Substitutions in an antibody Fv directed at an actinomycete single-stranded DNA-binding protein

The target, a single-stranded DNA-binding protein from Actinomycetes or possibly one domain of it: MYGKLTERQWKLIAKNPDSYTGRTYVVYGQVTQFDAATGTDAFRANVGGRNLTYEFEYDTNTLLQGDAGRLSDLVQDDEFQAKVTVLGSFSYDTQIGGETTVPLLRVDSIKVL

The starting Fv: VH: QVQLVQSGGGVVQPGRSLKLSCLASGYTFSKSVMNWVKQRPGRGLEWIGRIRISTGRLHYNQDFKDRFTISRDKSKNTLYLQMNSLRPEDTAVYYCARKLPGGFNDWGQGTLVTVSS VL: DIQMTQSPSTLSASVGDRVTITCKASENDDIEVSWYQQKPGKAPKLLIYGTDDLHTGVPSRFSGSGSGTDFTLTISSLQPDDFATYYCGQTINFPYTFGQGTKVEVK

Computed backbone of the complex, before any changes:
């Protein structure tokens, strides 16, 4: 069972994804990076909890992972609806010397919109 | 303000071809997802297909894929529908529409195509 | 393919009435519904997206609700401008599909 979200609920999850590990949701977004150099089983996207009026309103930078076959039809700029499991946070270093932390989600199913 | 201005309709005989145009303004056409929708007289709406303008990526309703082709010219801000081997049941108003994540936010005024002998 | 079935096909109503139109999806596949209004000779106009979000400029007497396979458009107090045909639609699965329409006409 994958829960529907309000934008407020998504913002709360995105603020502290570790507290929601194992929870399952329907999310929406637009792919920002999916290339062969980063792997066939992960991509980056701007994600929101609702199917929004404009794609630029998806504003949460998120790392998504899943079975490569399931992700094979996805390309940059595609908009999607996905059933996901929260895996927690993923952190990486930025060029300016800070650390960026984003939600990490497992894709259980995905549809191009 | 968003405008979608359609042209190219008319009366044609069965078996002939026709190309419809949809001129877009008031938004960034090159980043949009554009669609064609058919409406027969007194009938509901039927989606034909769509194109992501930036990449040219297409999705079609299988009922139309064999005879109808969607294309665009990014430099002219224009969406096209090529209709081949026209039949009387293709008689309809054809709409272009811009899809945003939630649905079809902007529609052209519609173009009437009449297929009769 | 996900078929969208509206009911009723035709609805007679008077100004001031509460009008309810339903839309049923053939599968429970996490569908969100958009609603459109169309008047004779005019293009459809978006009213509701995301099942329950009101499109900009649409009067607050319009509302949407639903989940799973069952979705509803409600007009809380029908106005003269609201006599029209209404369509539900989904753009979650290819092919995109619409309901067959509900004509709201003067009683």
């Amino acid at each position: 069972m994958y829960g529907k979200l309000t934008e407020r609920q998504w913002k709360l999850i995105a603020k502290n994804p570790d507290s929601y590990t194992g929870r399952t949701y329907v999310v929406y977004g637009q792919v920002t990076q999916f290339d062969a150099a980063t792997g066939t089983d992960a991509f980056r996207a701007n994600v929101g909890g609702r199917n929004l009026t404009y794609e630029f309103e998806y504003d949460t930078n998120t790392l998504l992972q899943g079975d490569a076959g399931r992700l094979s039809d996805l390309v940059q700029d595609d908009e999607f609806q996905a059933k996901v499991t929260v895996l927690g946070s993923f952190s990486y270093d930025t060029q300016i010397g800070g650390e960026t932390t984003v939600p990490l989600l497992r894709v259980d199913s995905i549809k191009v919109l | 303000q968003v405008q979608l201005v359609q042209s190219g309709g008319g009366v044609v005989q069965p078996g002939r071809s026709l190309k419809l145009s949809c001129l877009a303004s008031g938004y960034t056409f090159s980043k949009s997802v554009m669609n064609w929708v058919k409406q027969r007289p007194g009938r509901g709406l039927e989606w034909i297909g769509r194109i992501r303008i930036s990449t040219g990526r297409l999705h079609y309703n299988q009922d139309f894929k064999d005879r109808f082709t969607i294309s665009r010219d990014k430099s002219k801000n224009t969406l096209y529908l090529q209709m081949n081997s026209l039949r009387p049941e293709d008689t309809a108003v054809y709409y272009c529409a811009r899809k945003l994540p939630g649905g079809f936010n902007d529609w052209g005024q519609g173009t009437l195509v009449t297929v009769s002998s | 393919d996900i078929q969208m079935t509206q009911s009723p096909s035709t609805l007679s109503a008077s100004v001031g009435d509460r009008v309810t139109i339903t839309c049923k999806a053939s599968e429970n596949d996490d569908i969100e519904v958009s609603w459109y209004q169309q008047k004779p000779g005019k293009a459809p106009k978006l009213l509701i997206y995301g099942t329950d979000d009101l499109h900009t400029g649409v009067p607050s007497r319009f509302s949407g609700s639903g989940s799973g396979t069952d979705f509803t458009l409600t007009i809380s107090s029908l106005q003269p401008d609201d006599f029209a045909t209404y369509y539900c639609g989904q753009t979650i699965n290819f092919p995109y599909t619409f309901g067959q329409g509900t004509k709201v006409e003067v009683k």

The site is built from strands and loops, with a helical contribution at Glu55. It has an acidic stretch (Asp73, Asp77, Asp78, Glu79), a loop running from Asn51 to Tyr54, and a patch where Gln81 and Lys83 join the last residues of the chain, Lys111, Val112 and Leu113. In the starting complex, CDR-H2 faces the acidic stretch, CDR-H3 lies against the loop, and CDR-L1 and CDR-L3 share the lysine-bearing patch. Binder residues carry H: or L: for the heavy or light chain, numbered sequentially along each, and target residues have no prefix.

All the structures and binding effects described here are computed predictions, not measurements. Each mutant is made from, and compared with, the best design so far, which we call the reference.

1. Our model estimates that L:p.Asn93Ile greatly diminishes binding. In CDR-L3, L:Asn93 hydrogen-bonds to Lys111 and packs against it. The mutant cannot be placed on the target with confidence, so there are no new contacts to inspect. One possibility is that a rigid, beta-branched hydrocarbon fits poorly in this loop next to a charged lysine. We keep the starting design.

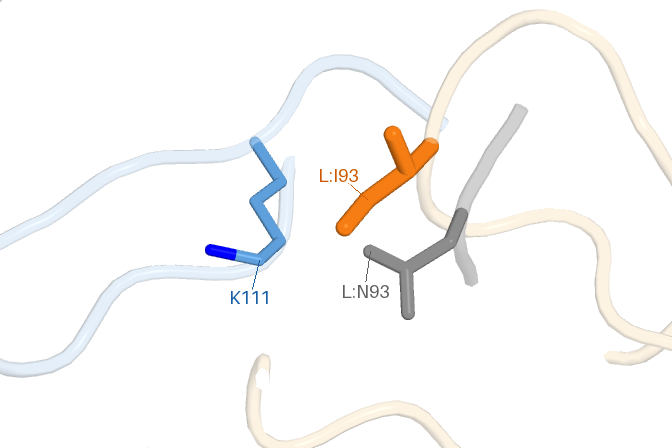
L:p.Asn93Ile beside Lys111, with the old side chain in gray, the new one in orange and the target in blue. The close-ups each come from a single predicted structure, whose polar contacts are dashed; only those that persist from model to model count as bonds in the text.

2. For H:p.Arg57His, we compute tighter binding to the target. The CDR-H2 arginine forms salt bridges with Asp73 and Asp78, packs on Asp73 and hydrogen-bonds to its backbone. Histidine trades the salt bridges for hydrogen bonds to the same aspartates, keeps the other contacts and also packs on Val75. Nearby, H:Arg52 now lies against Asp78, H:Thr55 against Asp77, and H:His59 hydrogen-bonds to Asp73, although H:Leu100 and L:Tyr49 stop packing on Thr53. The compact ring seems to let the whole loop sit more snugly. This mutant becomes the reference.

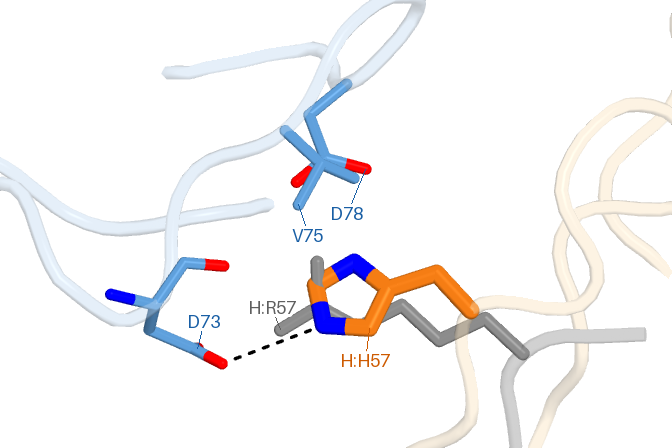
H:p.Arg57His with Asp73, Val75 and Asp78.

3. If the binder undergoes H:p.Arg52Gly, its complex is predicted to form far less readily. H:Arg52, also in CDR-H2, bridges Asp78 and Glu79, hydrogen-bonds to the Asp77 backbone and packs along Asp77 and Asp78. Glycine makes no lasting contact. H:Thr55 shifts from Asp77 to Val75, while H:Lys99 meets Leu113 and H:Pro101 meets Glu79, but this packing apparently cannot replace a positive charge among the carboxylates. The arginine stays.

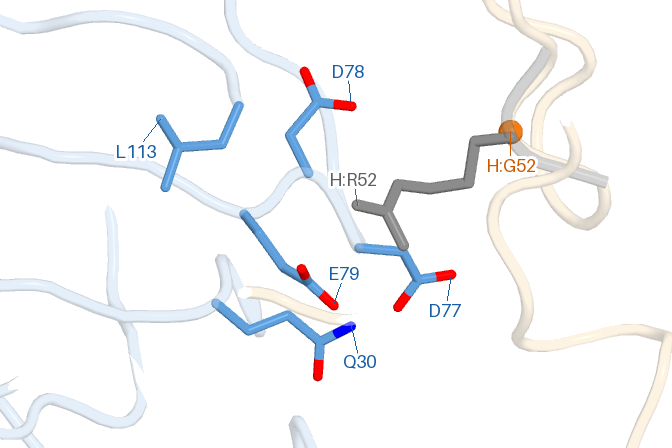
H:p.Arg52Gly with Asp77, Asp78 and Glu79.

4. Our model estimates that H:p.Asn105His boosts binding. Neither side chain at this CDR-H3 position touches the target consistently. Elsewhere, H:His59 gains packing on Asp73, and the H:Pro101 backbone loses its hydrogen bond to Asn51. These changes do not really explain the result, which may come from an indirect effect on loop shape. The substitution joins H:His57 in the reference.

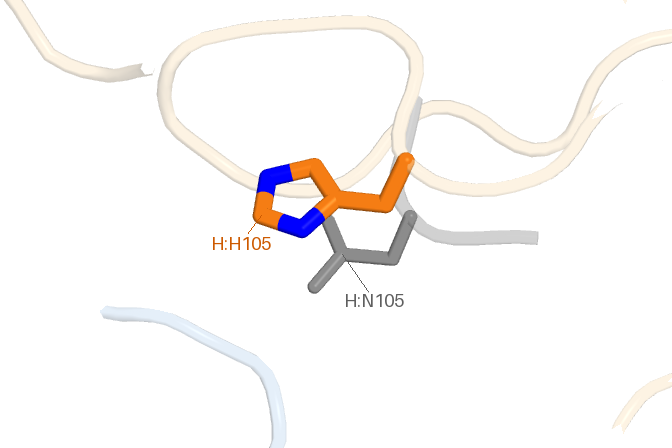
H:p.Asn105His, with no target residue close enough to be drawn.

5. The computed result for L:p.Thr51Asp is essentially unaltered binding. This CDR-L2 residue has no persistent contact with the target as either threonine or aspartate, so the added charge presumably has no partner to attract or repel. The reference keeps threonine.

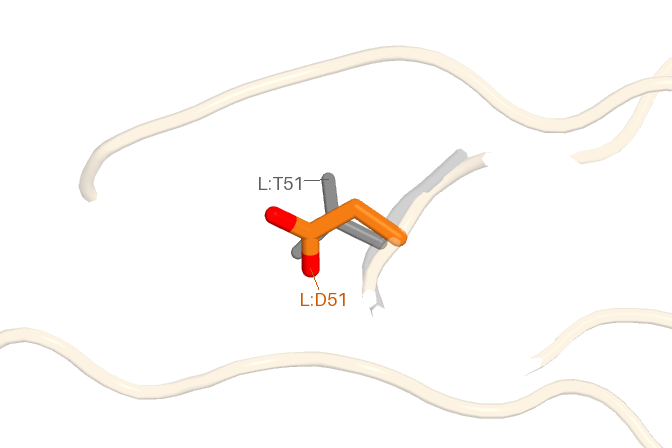
L:p.Thr51Asp, with no target residue within drawing range.

6. With L:p.Asp29Tyr, the complex is expected to form much less readily. In CDR-L1, L:Asp29 holds Lys111 through both a backbone hydrogen bond and a salt bridge. Tyrosine preserves only the hydrogen bond, and L:Asn93 no longer packs on the lysine. Losing the charge pair is the likely cost, perhaps compounded by the bulk of the ring. We do not carry it forward.

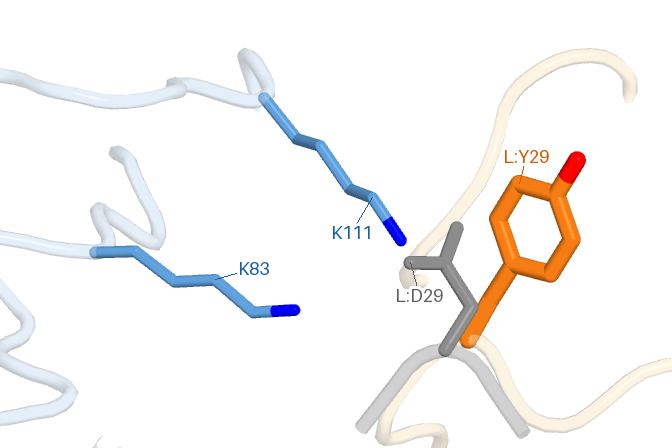
L:p.Asp29Tyr near Lys83 and Lys111.

7. The model estimates that L:p.Asp29Arg diminishes binding. Again the backbone hydrogen bond to Lys111 survives and the salt bridge goes, and H:His59 also loses its packing on Asp73 and Val112. A positive side chain is a poor match for a lysine. Yet the predicted penalty is smaller than with tyrosine, so charge is probably not the whole story, and arginine's flexibility may help it move aside. Aspartate remains.

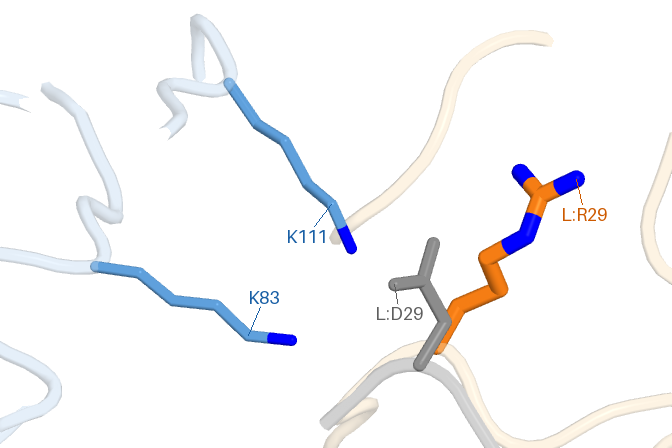
L:p.Asp29Arg near Lys83 and Lys111.

8. For H:p.His57Arg, which restores the starting residue, we compute much weaker binding. Arginine recovers its salt bridges to Asp73 and Asp78 but gives up the histidine's packing on Val75. Its neighbours suffer too: H:Arg52 stops packing on Asp78, H:Ser54 loses a hydrogen bond to Asp77, and H:Thr55 comes off that same residue. Together with the second mutant, this suggests that the fit of the loop matters more here than another positive charge. Histidine is retained.

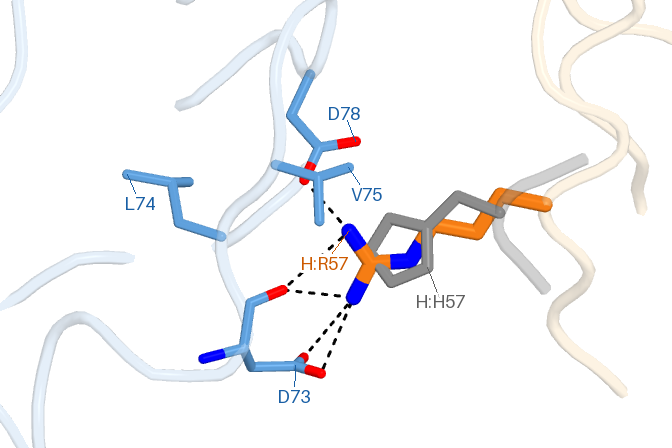
H:p.His57Arg with Asp73, Leu74, Val75 and Asp78.

9. If the binder undergoes L:p.Asp30Leu, the complex should form about as readily in the model. This CDR-L1 aspartate makes a salt bridge with Lys83 and a backbone hydrogen bond to Gln81. Leucine keeps the hydrogen bond and, in place of the charge pair, packs against Val26, Gln81 and Lys83. Lysine has a long aliphatic stem, and the nonpolar contact plausibly makes up for the lost bridge. With no clear gain, the reference is unchanged.

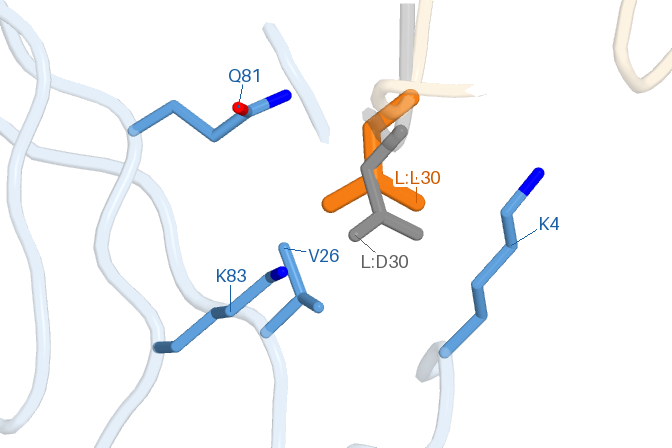
L:p.Asp30Leu with Val26, Gln81 and Lys83.

10. Our model estimates that H:p.Arg52Lys sharply diminishes binding. In the reference, the arginine bridges Asp78 and Glu79, packs on Asp77 and Asp78, and hydrogen-bonds to the backbones of Asp77 and Leu113. Lysine merely packs on Asp77, while the H:Ser54 hydrogen bond to Asp77 and the H:His59 packing on Asp73 disappear. Since the charge is conserved, the site seems to need the guanidinium group itself, whose flat array of donors can serve several acceptors at once. We keep arginine.

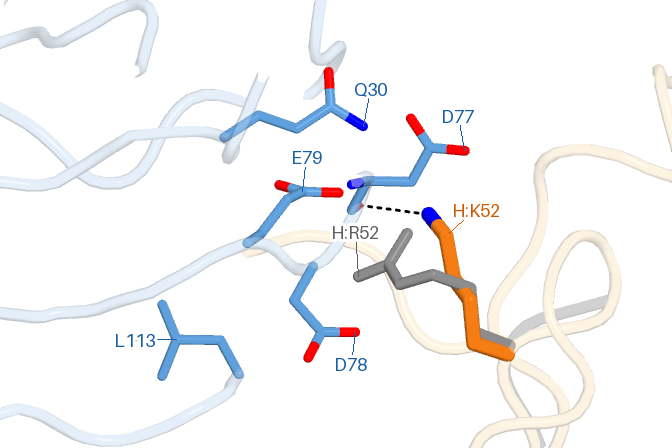
H:p.Arg52Lys with Asp77, Asp78, Glu79 and Leu113.

11. The computed result for L:p.Ile92Leu is weaker binding. L:Ile92 in CDR-L3 rests on both Lys111 and Leu113, whereas leucine reaches only Leu113. The L:Asp30 backbone hydrogen bond to Gln81 and the H:His59 packing on Val112 are lost as well. The two side chains are isomers, so the position of the branch probably decides the fit against the end of the target chain. Isoleucine stays.

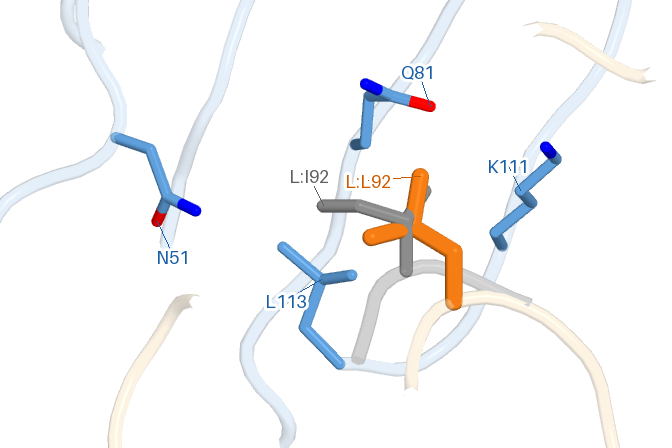
L:p.Ile92Leu with Gln81, Lys111 and Leu113.

12. With L:p.Phe94Leu, the complex is predicted to form about as readily as before. The CDR-L3 phenylalanine packs on Val112, which the smaller leucine only grazes, and L:Asn93 slips off its packing with Lys111. Neither contact appears to contribute much in this setting. The reference keeps phenylalanine.

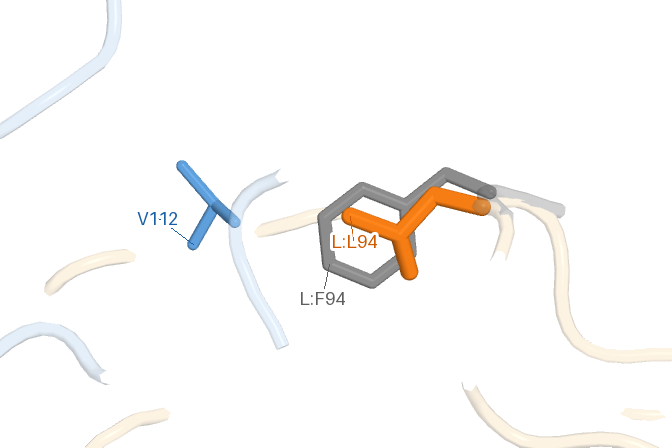
L:p.Phe94Leu beside Val112.

13. The model estimates that L:p.Glu32Pro greatly diminishes binding. This CDR-L1 glutamate, which hydrogen-bonds to Tyr28 in the starting complex, is paired with Asn51 in the reference. The proline mutant yields no reliable binding geometry. Proline removes the carboxylate and the backbone amide hydrogen while also constraining the chain, and we cannot tell which matters most. It is not carried forward.

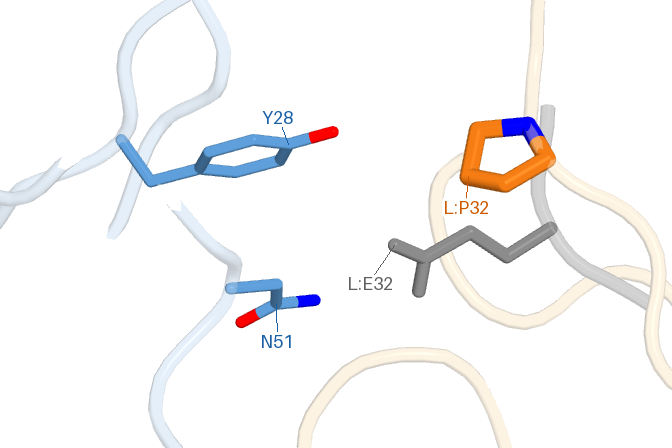
L:p.Glu32Pro near Tyr28 and Asn51.

14. For L:p.Asp29Glu, we compute practically unaltered binding. Glutamate keeps both the backbone hydrogen bond and the salt bridge to Lys111, though L:Asn93 loses its packing on that lysine. Set beside tyrosine and arginine, this suggests that the position needs a carboxylate and tolerates an extra methylene. Aspartate remains in the reference.

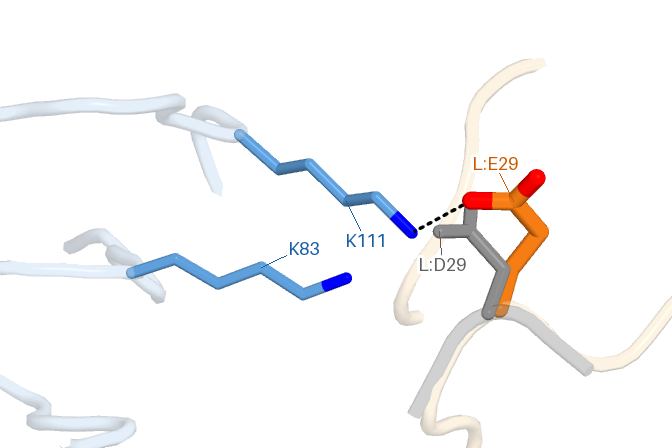
L:p.Asp29Glu near Lys83 and Lys111.

15. If the binder undergoes H:p.Pro101Gly, its complex is predicted to form far more readily. The CDR-H3 proline packs on Asn51, Leu52 and Thr53. Glycine gives up that packing and forms a main-chain to main-chain hydrogen bond with Thr53. H:Leu100 returns to Thr53 and H:Arg52 gains a salt bridge to Glu55, while H:His59 stops packing on Asp73. Unlike proline, glycine has an amide hydrogen and wide torsional freedom, which probably lets the two backbones meet directly. This mutant becomes the reference.

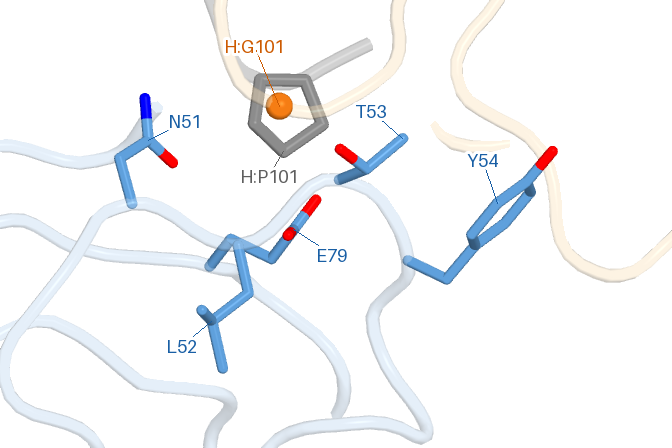
H:p.Pro101Gly with Asn51, Leu52, Thr53 and Tyr54.

16. Our model estimates that L:p.Asn93Arg leaves binding much the same. Arginine still packs on Lys111 but lacks the asparagine's hydrogen bond to it. That bond therefore looks dispensable, at least in this background, and its loss alone is unlikely to explain the isoleucine result. A polar side chain without a beta branch may be what counts. We keep asparagine.

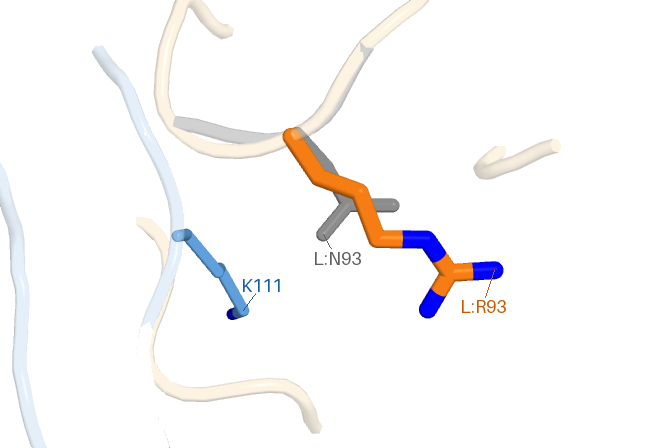
L:p.Asn93Arg beside Lys111.

The best design overall carries H:p.Arg57His/Pro101Gly/Asn105His with an unchanged light chain. It is predicted to bind far better than the starting Fv, and its interface is modelled with confidence.

The final Fv: VH: QVQLVQSGGGVVQPGRSLKLSCLASGYTFSKSVMNWVKQRPGRGLEWIGRIRISTGHLHYNQDFKDRFTISRDKSKNTLYLQMNSLRPEDTAVYYCARKLGGGFHDWGQGTLVTVSS VL: DIQMTQSPSTLSASVGDRVTITCKASENDDIEVSWYQQKPGKAPKLLIYGTDDLHTGVPSRFSGSGSGTDFTLTISSLQPDDFATYYCGQTINFPYTFGQGTKVEVK

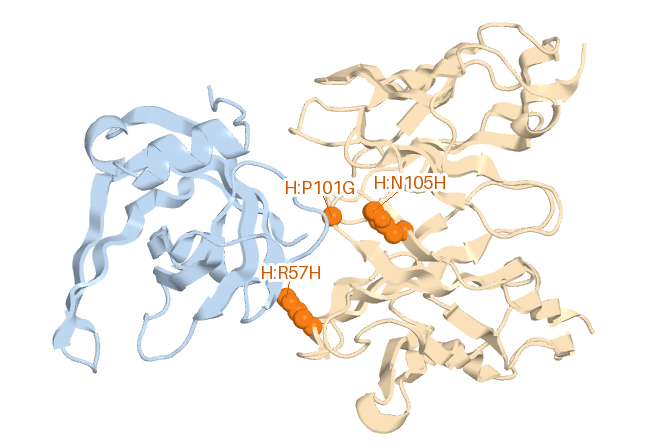
The whole final complex, with the target in pale blue, the binder in pale orange and the side chains that differ from the start as orange spheres.

Against the acidic stretch, the predictions favor H:Arg52 reaching Glu55, Asp78 and Glu79, with the compact H:His57 fitted against Asp73, Val75 and Asp78. Against the Asn51 to Tyr54 loop, they favor H:Gly101, whose backbone pairs with Thr53 while H:Leu100 packs alongside. H:His105 is also preferred, though no direct contact explains why. At the end of the target chain, they favor an acid at L:29 for Lys111, isoleucine at L:92 against Leu113, and asparagine or arginine at L:93. There is latitude at L:30, L:51 and L:94, where the substitutions tried make little computed difference.

The predictions argue against lysine or glycine at H:52, arginine at H:57, proline at H:101 or L:32, tyrosine or arginine at L:29, leucine at L:92 and isoleucine at L:93. In the model, this target rewards complementary charge at selected positions, and even on its acidic surface, close fit can be worth more than another salt bridge.